# Reshaping a minibinder for a globin-sensor domain

The target is a globin-sensor domain-containing protein.

Target sequence: MAQVIDWPGRMQELADFVGLDQDGLELIQATREVVLAHGEELTASVYDNFLEFPESRRFFTDEHGDVNEDRLTRRKHSLMRWLRGSIDFQMDEDYPIRVLAMGIVHSHPPLHRSHLGSVPARFMIGTISYIQSAVADLLRREMDDPDLAMRAAAAWNKMLMLQLDIMLAGYVNEVPNEPVAGGPQYTGPGAE

Starting binder sequence: DDDDDDTRRFTFEVGGREFEIIVEEDEDSITLIYLDKGKILIAHVEDDDLDPYLFDKNGQLIF

This is the structural model for those sequences.
Amino acid sequence: MAQVIDWPGRMQELADFVGLDQDGLELIQATREVVLAHGEELTASVYDNFLEFPESRRFFTDEHGDVNEDRLTRRKHSLMRWLRGSIDFQMDEDYPIRVLAMGIVHSHPPLHRSHLGSVPARFMIGTISYIQSAVADLLRREMDDPDLAMRAAAAWNKMLMLQLDIMLAGYVNEVPNEPVAGGPQYTGPGAE
Amino acid sequence: DDDDDDTRRFTFEVGGREFEIIVEEDEDSITLIYLDKGKILIAHVEDDDLDPYLFDKNGQLIF
């Protein structure tokens, strides 16, 4: 493989294929007030759902089976930031790479939780589906124009699929390289 | 007892180069560092841990 992958180009090609254009982006942006007004409820429901199923719950519990509440709060905060970024979706050169990085950290778990292994790709897919359904239900309940709500939900779906495509690209089919001499040497916080 | 209202500093080394990432106390972060020859270094801070990931010019994860 001799060429650098054009992640922005890949995302744009899929946007063209699914029909997400400027009108679709404006529909998503028009949902800003409704979605953000319910953003804390939406993000909390995602994590409540993860905690109800043993296979997803295990990523949020310690060795005793207890939920770390501080970490859960950070994860909800991060999801809220992701939600805002998704409403303000912009096809710039860095955004697809940030989405790829989200996929990488799930497929190649950090050292401190490497014993948990990869988050199965089906949970990435399932989470996107959960969010898509929750947003669609929210727009249907809260928007006065049902046709506009349906069109906005469809635009949300297209945008979420663009993100999902890139997140799943982080699940490479090759055996990961193991750390070798000259790889990262980590010095944690408070070294001084 | 040291940086709850302050930034957190993480230092790491890749290929003999030293990098420093400074993040807010209550945030996770993903920082992109574009390197020579099309490589991309991704520094992920989650809680109190930093994990670097390096992609080569072909999009292959190196570590």

Every structure and binding verdict here comes from computation rather than experiment.

## Step 1: N58Y

Is the N58Y variant worth synthesizing for tighter binding? No, it is predicted to bind worse. Binder loop residue N58 rests against target A2 and hydrogen-bonds to the backbone of Q3. With tyrosine there, the binder has no reliable placement. The larger ring may fit poorly in this arrangement, and the starting design remains the running best.

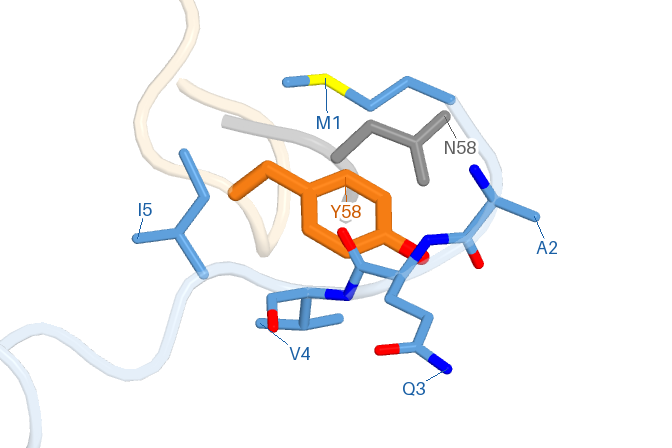
N58Y, laid onto the earlier pose near target M1 through I5, with the old side chain gray, the new one orange and target residues blue. Each close-up shows one of several predicted models, with close polar atoms joined by dashes; the description keeps to bonds found in a majority of the models.

## Step 2: T11R, Y34H, D51T, L61I

Would adopting T11R, Y34H, D51T and L61I improve our hit? Yes, the prediction is an improvement, and all four swaps carry forward. As the binder shifts, its position 61 moves from target H108 to I104, and its F55 reaches target L100. Binder H34 keeps the hydrogen bond to target D94, while T51 stays against target P110 but loses the bond to L111's backbone. Binder R11 makes no lasting contact. Better nonpolar packing may help, but no single swap can claim the gain.

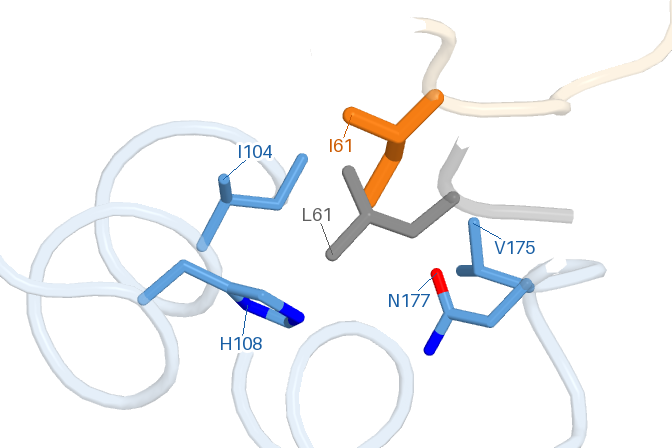
L61I beside target I104, H108, V175 and N177.

## Step 3: D26N, E27Q, D47N, D49R

How do D26N, E27Q, D47N and D49R affect binding? Unfavourably: predicted binding suffers. Binder D47 gives up its salt bridges to target R71, R74 and R75, and E27 loses its bridge to R81. The binder shifts, with N26 hydrogen-bonding to target R74, and R49 touching target H112 without the former hydrogen bond. Removing negative charge opposite an arginine-rich helix is the likely cost.

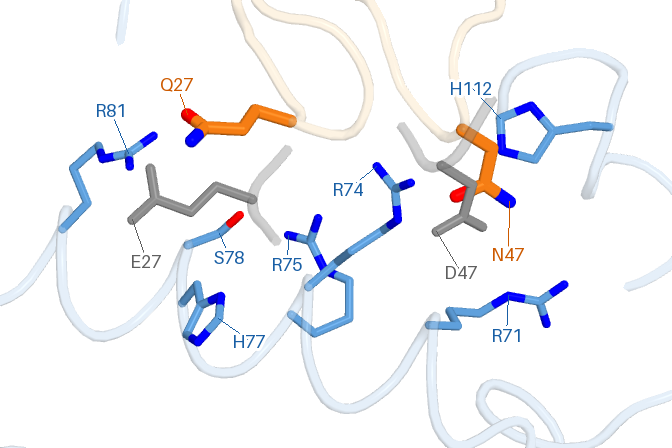
D47N and E27Q with target R71, R74, R75, R81 and H112.

## Step 4: I40Y, D49H, T51I, N58E

Is binding up, down or flat after I40Y, D49H, T51I and N58E? Down, by prediction, and the binder's position becomes uncertain. In the running best, I40 meets target I97, D49 hydrogen-bonds to target H112, T51 lies against target P110, and N58 only grazes the target's N-terminus. Crowding at 40 or loss of the acid at 49 could matter, but the effects cannot be separated.

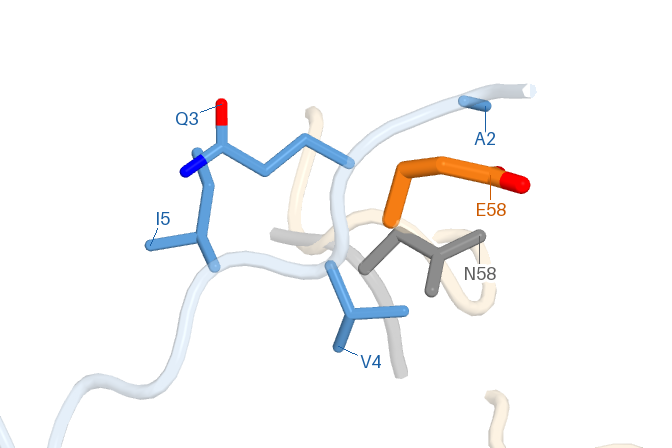
N58E near target A2, Q3, V4 and I5.

## Step 5: I30E, D49R, Y53L, I62A

Is binding tighter or looser after I30E, D49R, Y53L and I62A? Much looser in the model, with no dependable pose. Binder I30 normally covers target A101 and M102, an awkward place for a charge. Binder Y53 lies on target I104 and V105 and hydrogen-bonds to the H108 backbone, which leucine's side chain cannot do. D49R also removes the acid facing target H112, while I62 has no steady contact to lose.

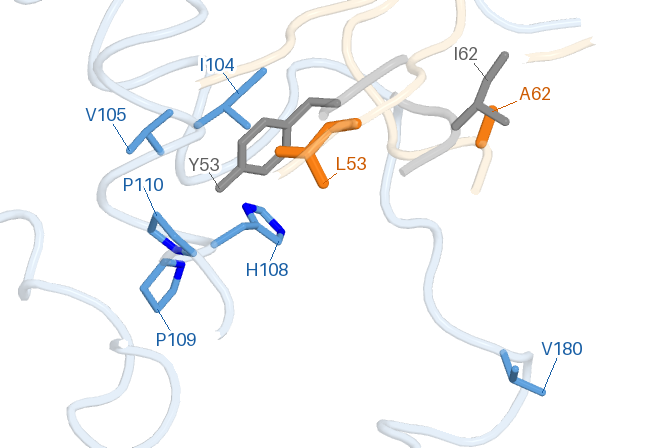
Y53L and I62A with target I104, V105, H108 and P110.

## Step 6: Y53E

Is Y53E worth making for a tighter binder? No, it is expected to bind far worse. This swap alone, on the binder's fifth strand, leaves the complex without a trustworthy model. Glutamate probably fails because it replaces a broad ring with a charge beside nonpolar target I104 and V105.

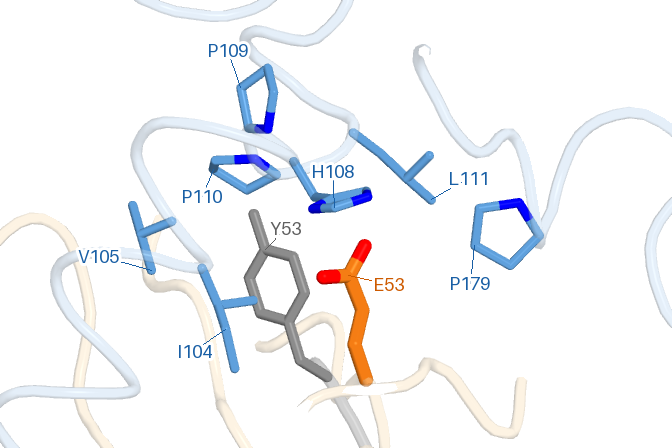
Y53E near target I104, V105 and H108.

## Step 7: D26N, L32K

Would replacing the running best with the D26N, L32K variant help? No, it is a predicted setback, with no settled binding mode. Before the swaps, binder D26 makes a backbone hydrogen bond with target H77, and L32 nestles against target D94, I97 and R98. Lysine could pair with D94, but its charge beside I97 and R98 may cost more. D26N could also contribute.

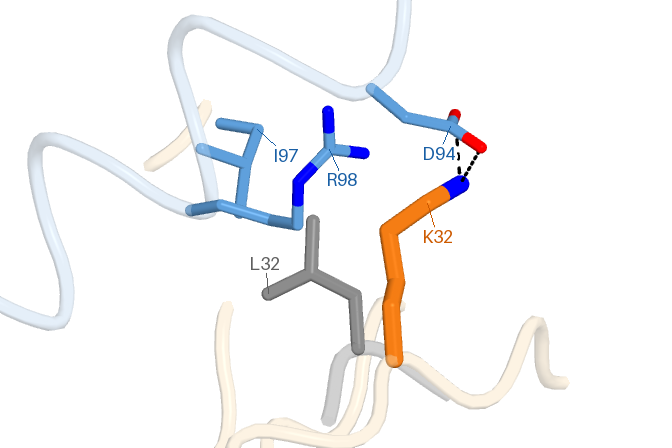
L32K beside target D94, I97 and R98.

## Step 8: I30R

What effect does I30R have on binding? An unfavourable one, according to the prediction. Binder I30, on the third strand, fits against target A101 and M102, whereas the arginine variant cannot be placed with confidence. This nonpolar helix surface probably suits a compact hydrocarbon better than a long, charged side chain.

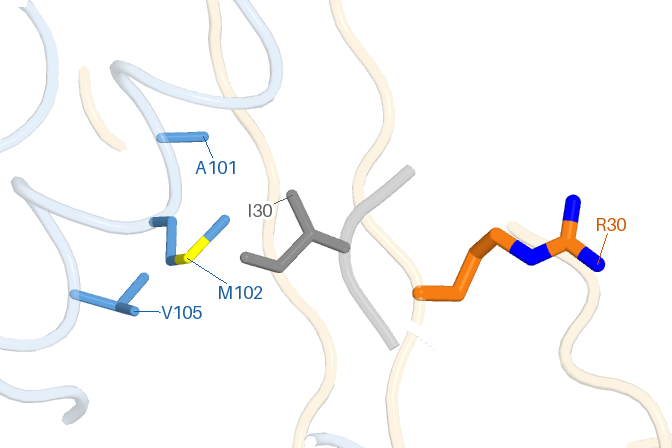
I30R near target A101, M102 and V105.

## Step 9: Y53Q

Does binding go up, go down or stay flat with Y53Q? The computed answer is sharply down, and the pose is again unresolved. Glutamine is neutral, so charge alone seems not to explain the Y53E result. Both swaps remove the ring covering target I104 and V105, and probably the reach needed to bond with the H108 backbone.

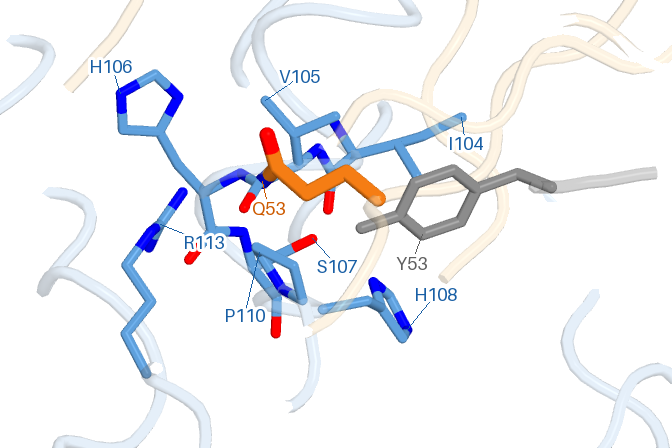
Y53Q, laid onto the earlier pose, near target I104, V105 and H108.

## Step 10: H44Y, I61L

Do H44Y and I61L make binding tighter or looser? Far looser, the model predicts, and it finds no convincing fit. In the running best, binder H44 touches target V105 and I61 touches neighbouring I104. A larger ring at 44 might crowd this arrangement, but the contacts do not identify the cause.

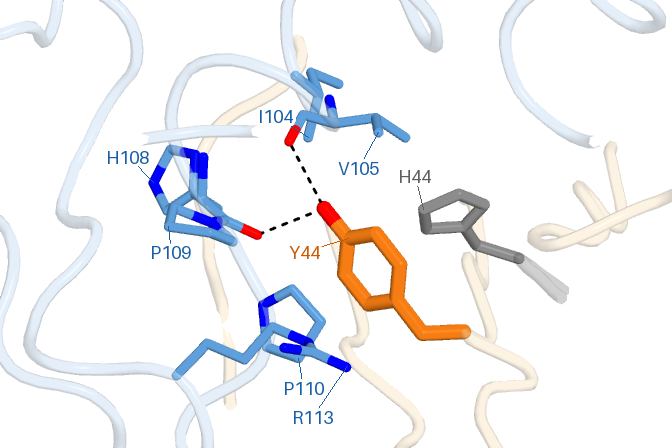
H44Y with target I104, V105, H108 and P110.

## Step 11: E25Y, I30W

Does the E25Y, I30W variant merit synthesis? No, its predicted binding is far worse, and its placement is doubtful. Binder E25 only brushes target R74, so I30W is the likelier cause. Tryptophan is hydrophobic but may be too bulky for the space isoleucine fills against target A101 and M102.

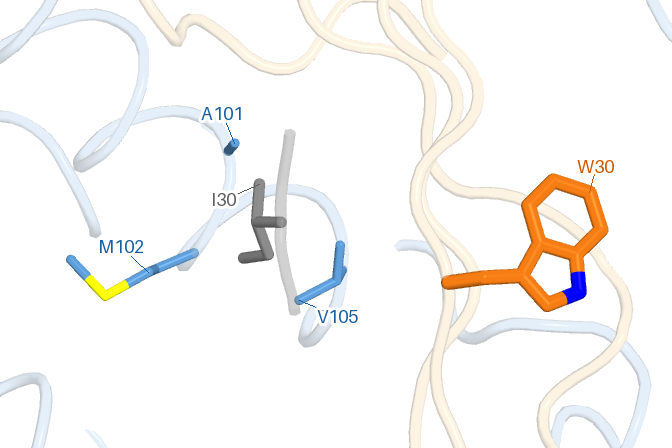
I30W, laid onto the earlier pose, near target A101, M102 and V105.

## Step 12: P52V, I61L

Would taking on P52V and I61L improve our hit? Yes, modelled binding improves, and both join the running best. Binder P52 has no steady contact, but V52 meets target P184 and Y186, with a backbone hydrogen bond to Y186. Replacing proline frees a backbone NH, which may help the strand engage this target tail.

The pose shifts. Restored binder L61 adds target H108, N173 and V175 to its I104 contact, with a backbone hydrogen bond to N173. Binder R11 and F12 also reach the tail, while D26 lets go of target H77. Since I61L also appears in step 10, its value may depend on the accompanying swap.

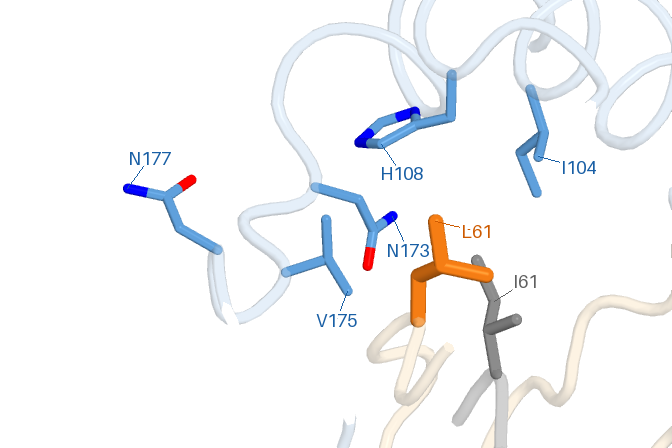
I61L among target I104, H108, N173, V175 and N177.

## Step 13: D48E, Y53K

What do D48E and Y53K do to binding? It suffers badly in the prediction, and no credible pose emerges. Binder D48 forms a salt bridge with target R74, and glutamate at least preserves that charge. Suspicion therefore falls on lysine, which lacks tyrosine's flat surface for target I104, V105 and H108.

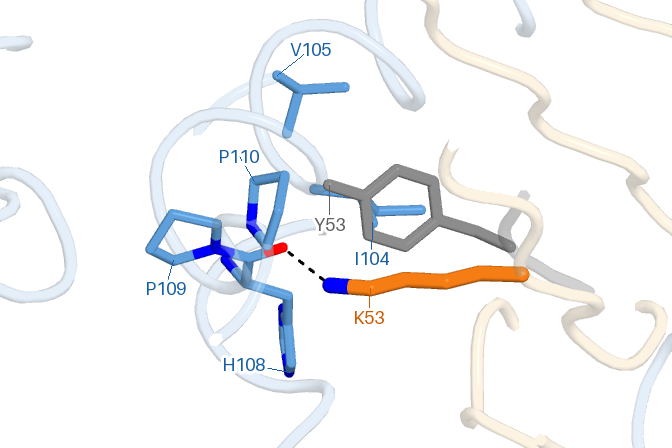
Y53K near target I104, V105 and H108.

## Step 14: E27R

Is binding up, down or flat after E27R? About flat, as computed, so the running best stays. The binder loop's salt bridge with target R81 becomes a meeting of like charges, while binder F10 gains contact with target G190. Tolerating a charge reversal suggests that this bridge contributes little.

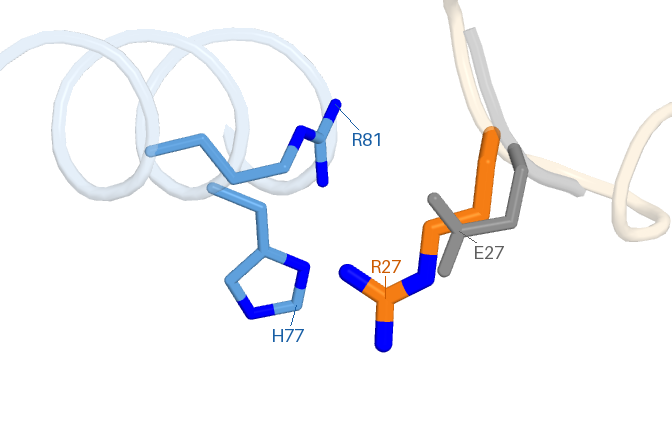
E27R beside target H77 and R81.

## Step 15: N58Y

Is binding tighter or looser with N58Y on the current running best? Tighter, by prediction, and the swap is kept. Binder N58 only skims target Q3 and I5, but Y58 lies against A2, Q3 and V4. Binder K57 also gains target V4, although R11 loses a hydrogen bond to target T187. The contrast with step 1 suggests that the intervening swaps and shifts position the ring to be useful.

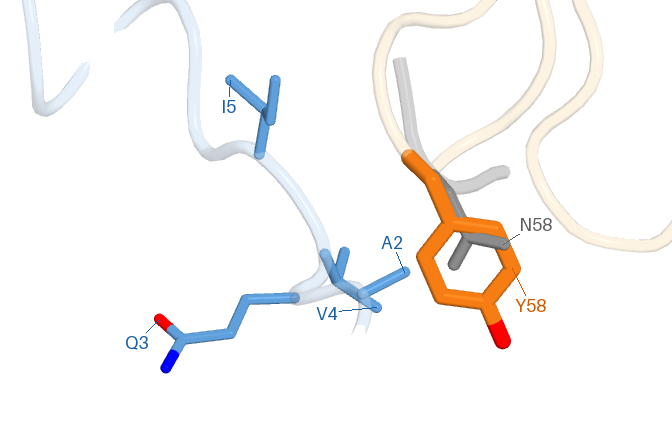
N58Y with target A2, Q3, V4 and I5.

## Step 16: F55L, Q60K

Is the F55L, Q60K variant worth synthesizing? Likely yes: it is predicted to bind better and becomes the running best. Binder F55 touches target W7, L100, I104 and N173, whereas L55 retains only L100. Binder K60, like Q60, scarcely reaches target N173, and D28 loses its bonds to target R74 and R81. These contacts do not explain the gain.

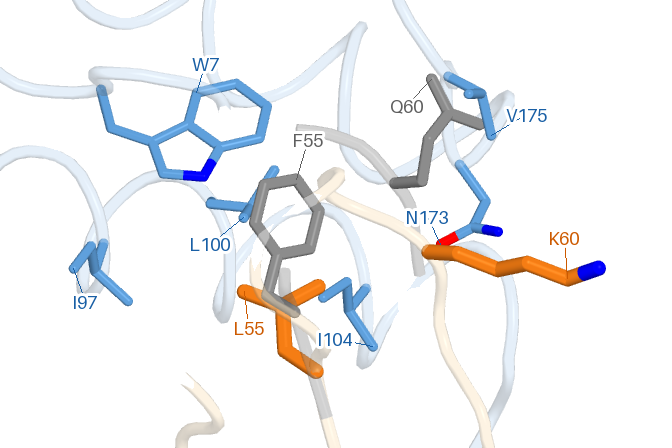
F55L and Q60K with target W7, L100, I104 and N173.

## Step 17: E27R, L32I, H44Y, Y58F

Would switching to E27R, L32I, H44Y and Y58F improve our hit? No, the prediction is a lateral change, and none is kept. Binder I32 and F58 preserve their predecessors' contacts, suggesting that another branched side chain serves at 32 and the hydroxyl is dispensable at 58. Binder R27 lies against target R81 despite the like charge. Binder Y44 adds target P110 to V105, so tyrosine can fit here, despite step 10.

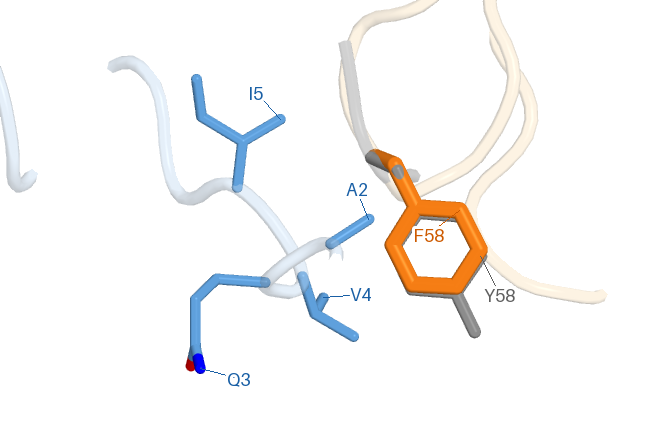
Y58F, with the old binder laid onto the new pose, near target A2 through I5.

## Step 18: D47S, K57V

How does binding respond to D47S and K57V? Unfavourably in the model, so both are dropped. Binder V57 retains the contact with target V4 and the backbone pairing with I5. Binder S47, however, loses aspartate's salt bridges to target R71 and R75 and hardly reaches R74. As in step 3, lost negative charge is the probable cause, even though binder D28 regains a bridge to R74.

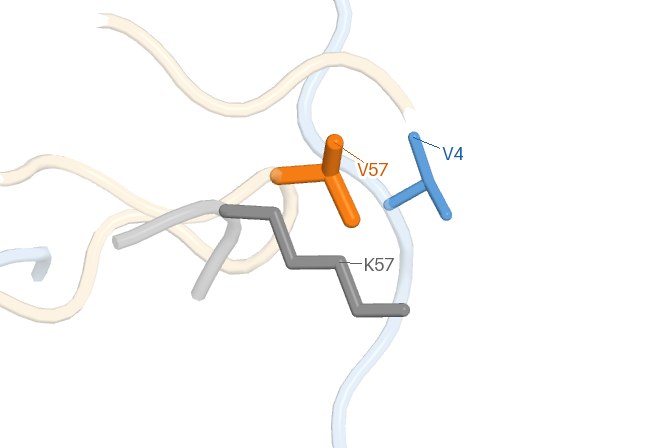
K57V beside target V4.

## What this target wants

The overall best is the step 16 design, predicted to bind far better than the start, with a confidently modelled interface. It carries T11R, Y34H, D51T, P52V, F55L, N58Y and Q60K.

Final binder sequence: DDDDDDTRRFRFEVGGREFEIIVEEDEDSITLIHLDKGKILIAHVEDDDLTVYLLDKYGKLIF

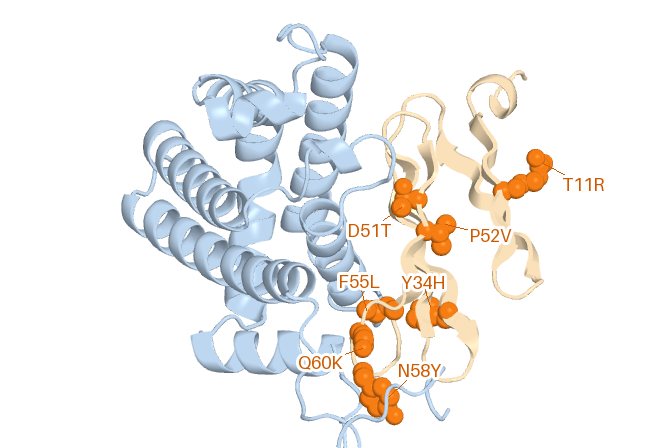
The final complex, with the target pale blue, the binder pale orange and side chains that differ from the start as orange spheres.

The predictions favour a largely nonpolar binder sheet against the target helix spanning I97 to V105. Keep compact hydrophobic side chains at binder 30, 32, 40 and 42, with leucines at 55 and 61. Above all, keep binder Y53, whose ring covers target I104 and V105 while its hydroxyl can bond to the H108 backbone.

Around this core, the models favour acids at binder 26, 28 and 46 to 48, facing target R71, R74, R75 and R113, with the best evidence for D47. Binder H34 supplies a hydrogen bond to target D94. An aromatic ring at binder 58 suits the target's N-terminus once the other swaps, including P52V, are in place.

The predictions argue against replacing binder Y53, putting charge or great bulk at 30, putting lysine at 32, or stripping acids from the arginine-facing loops.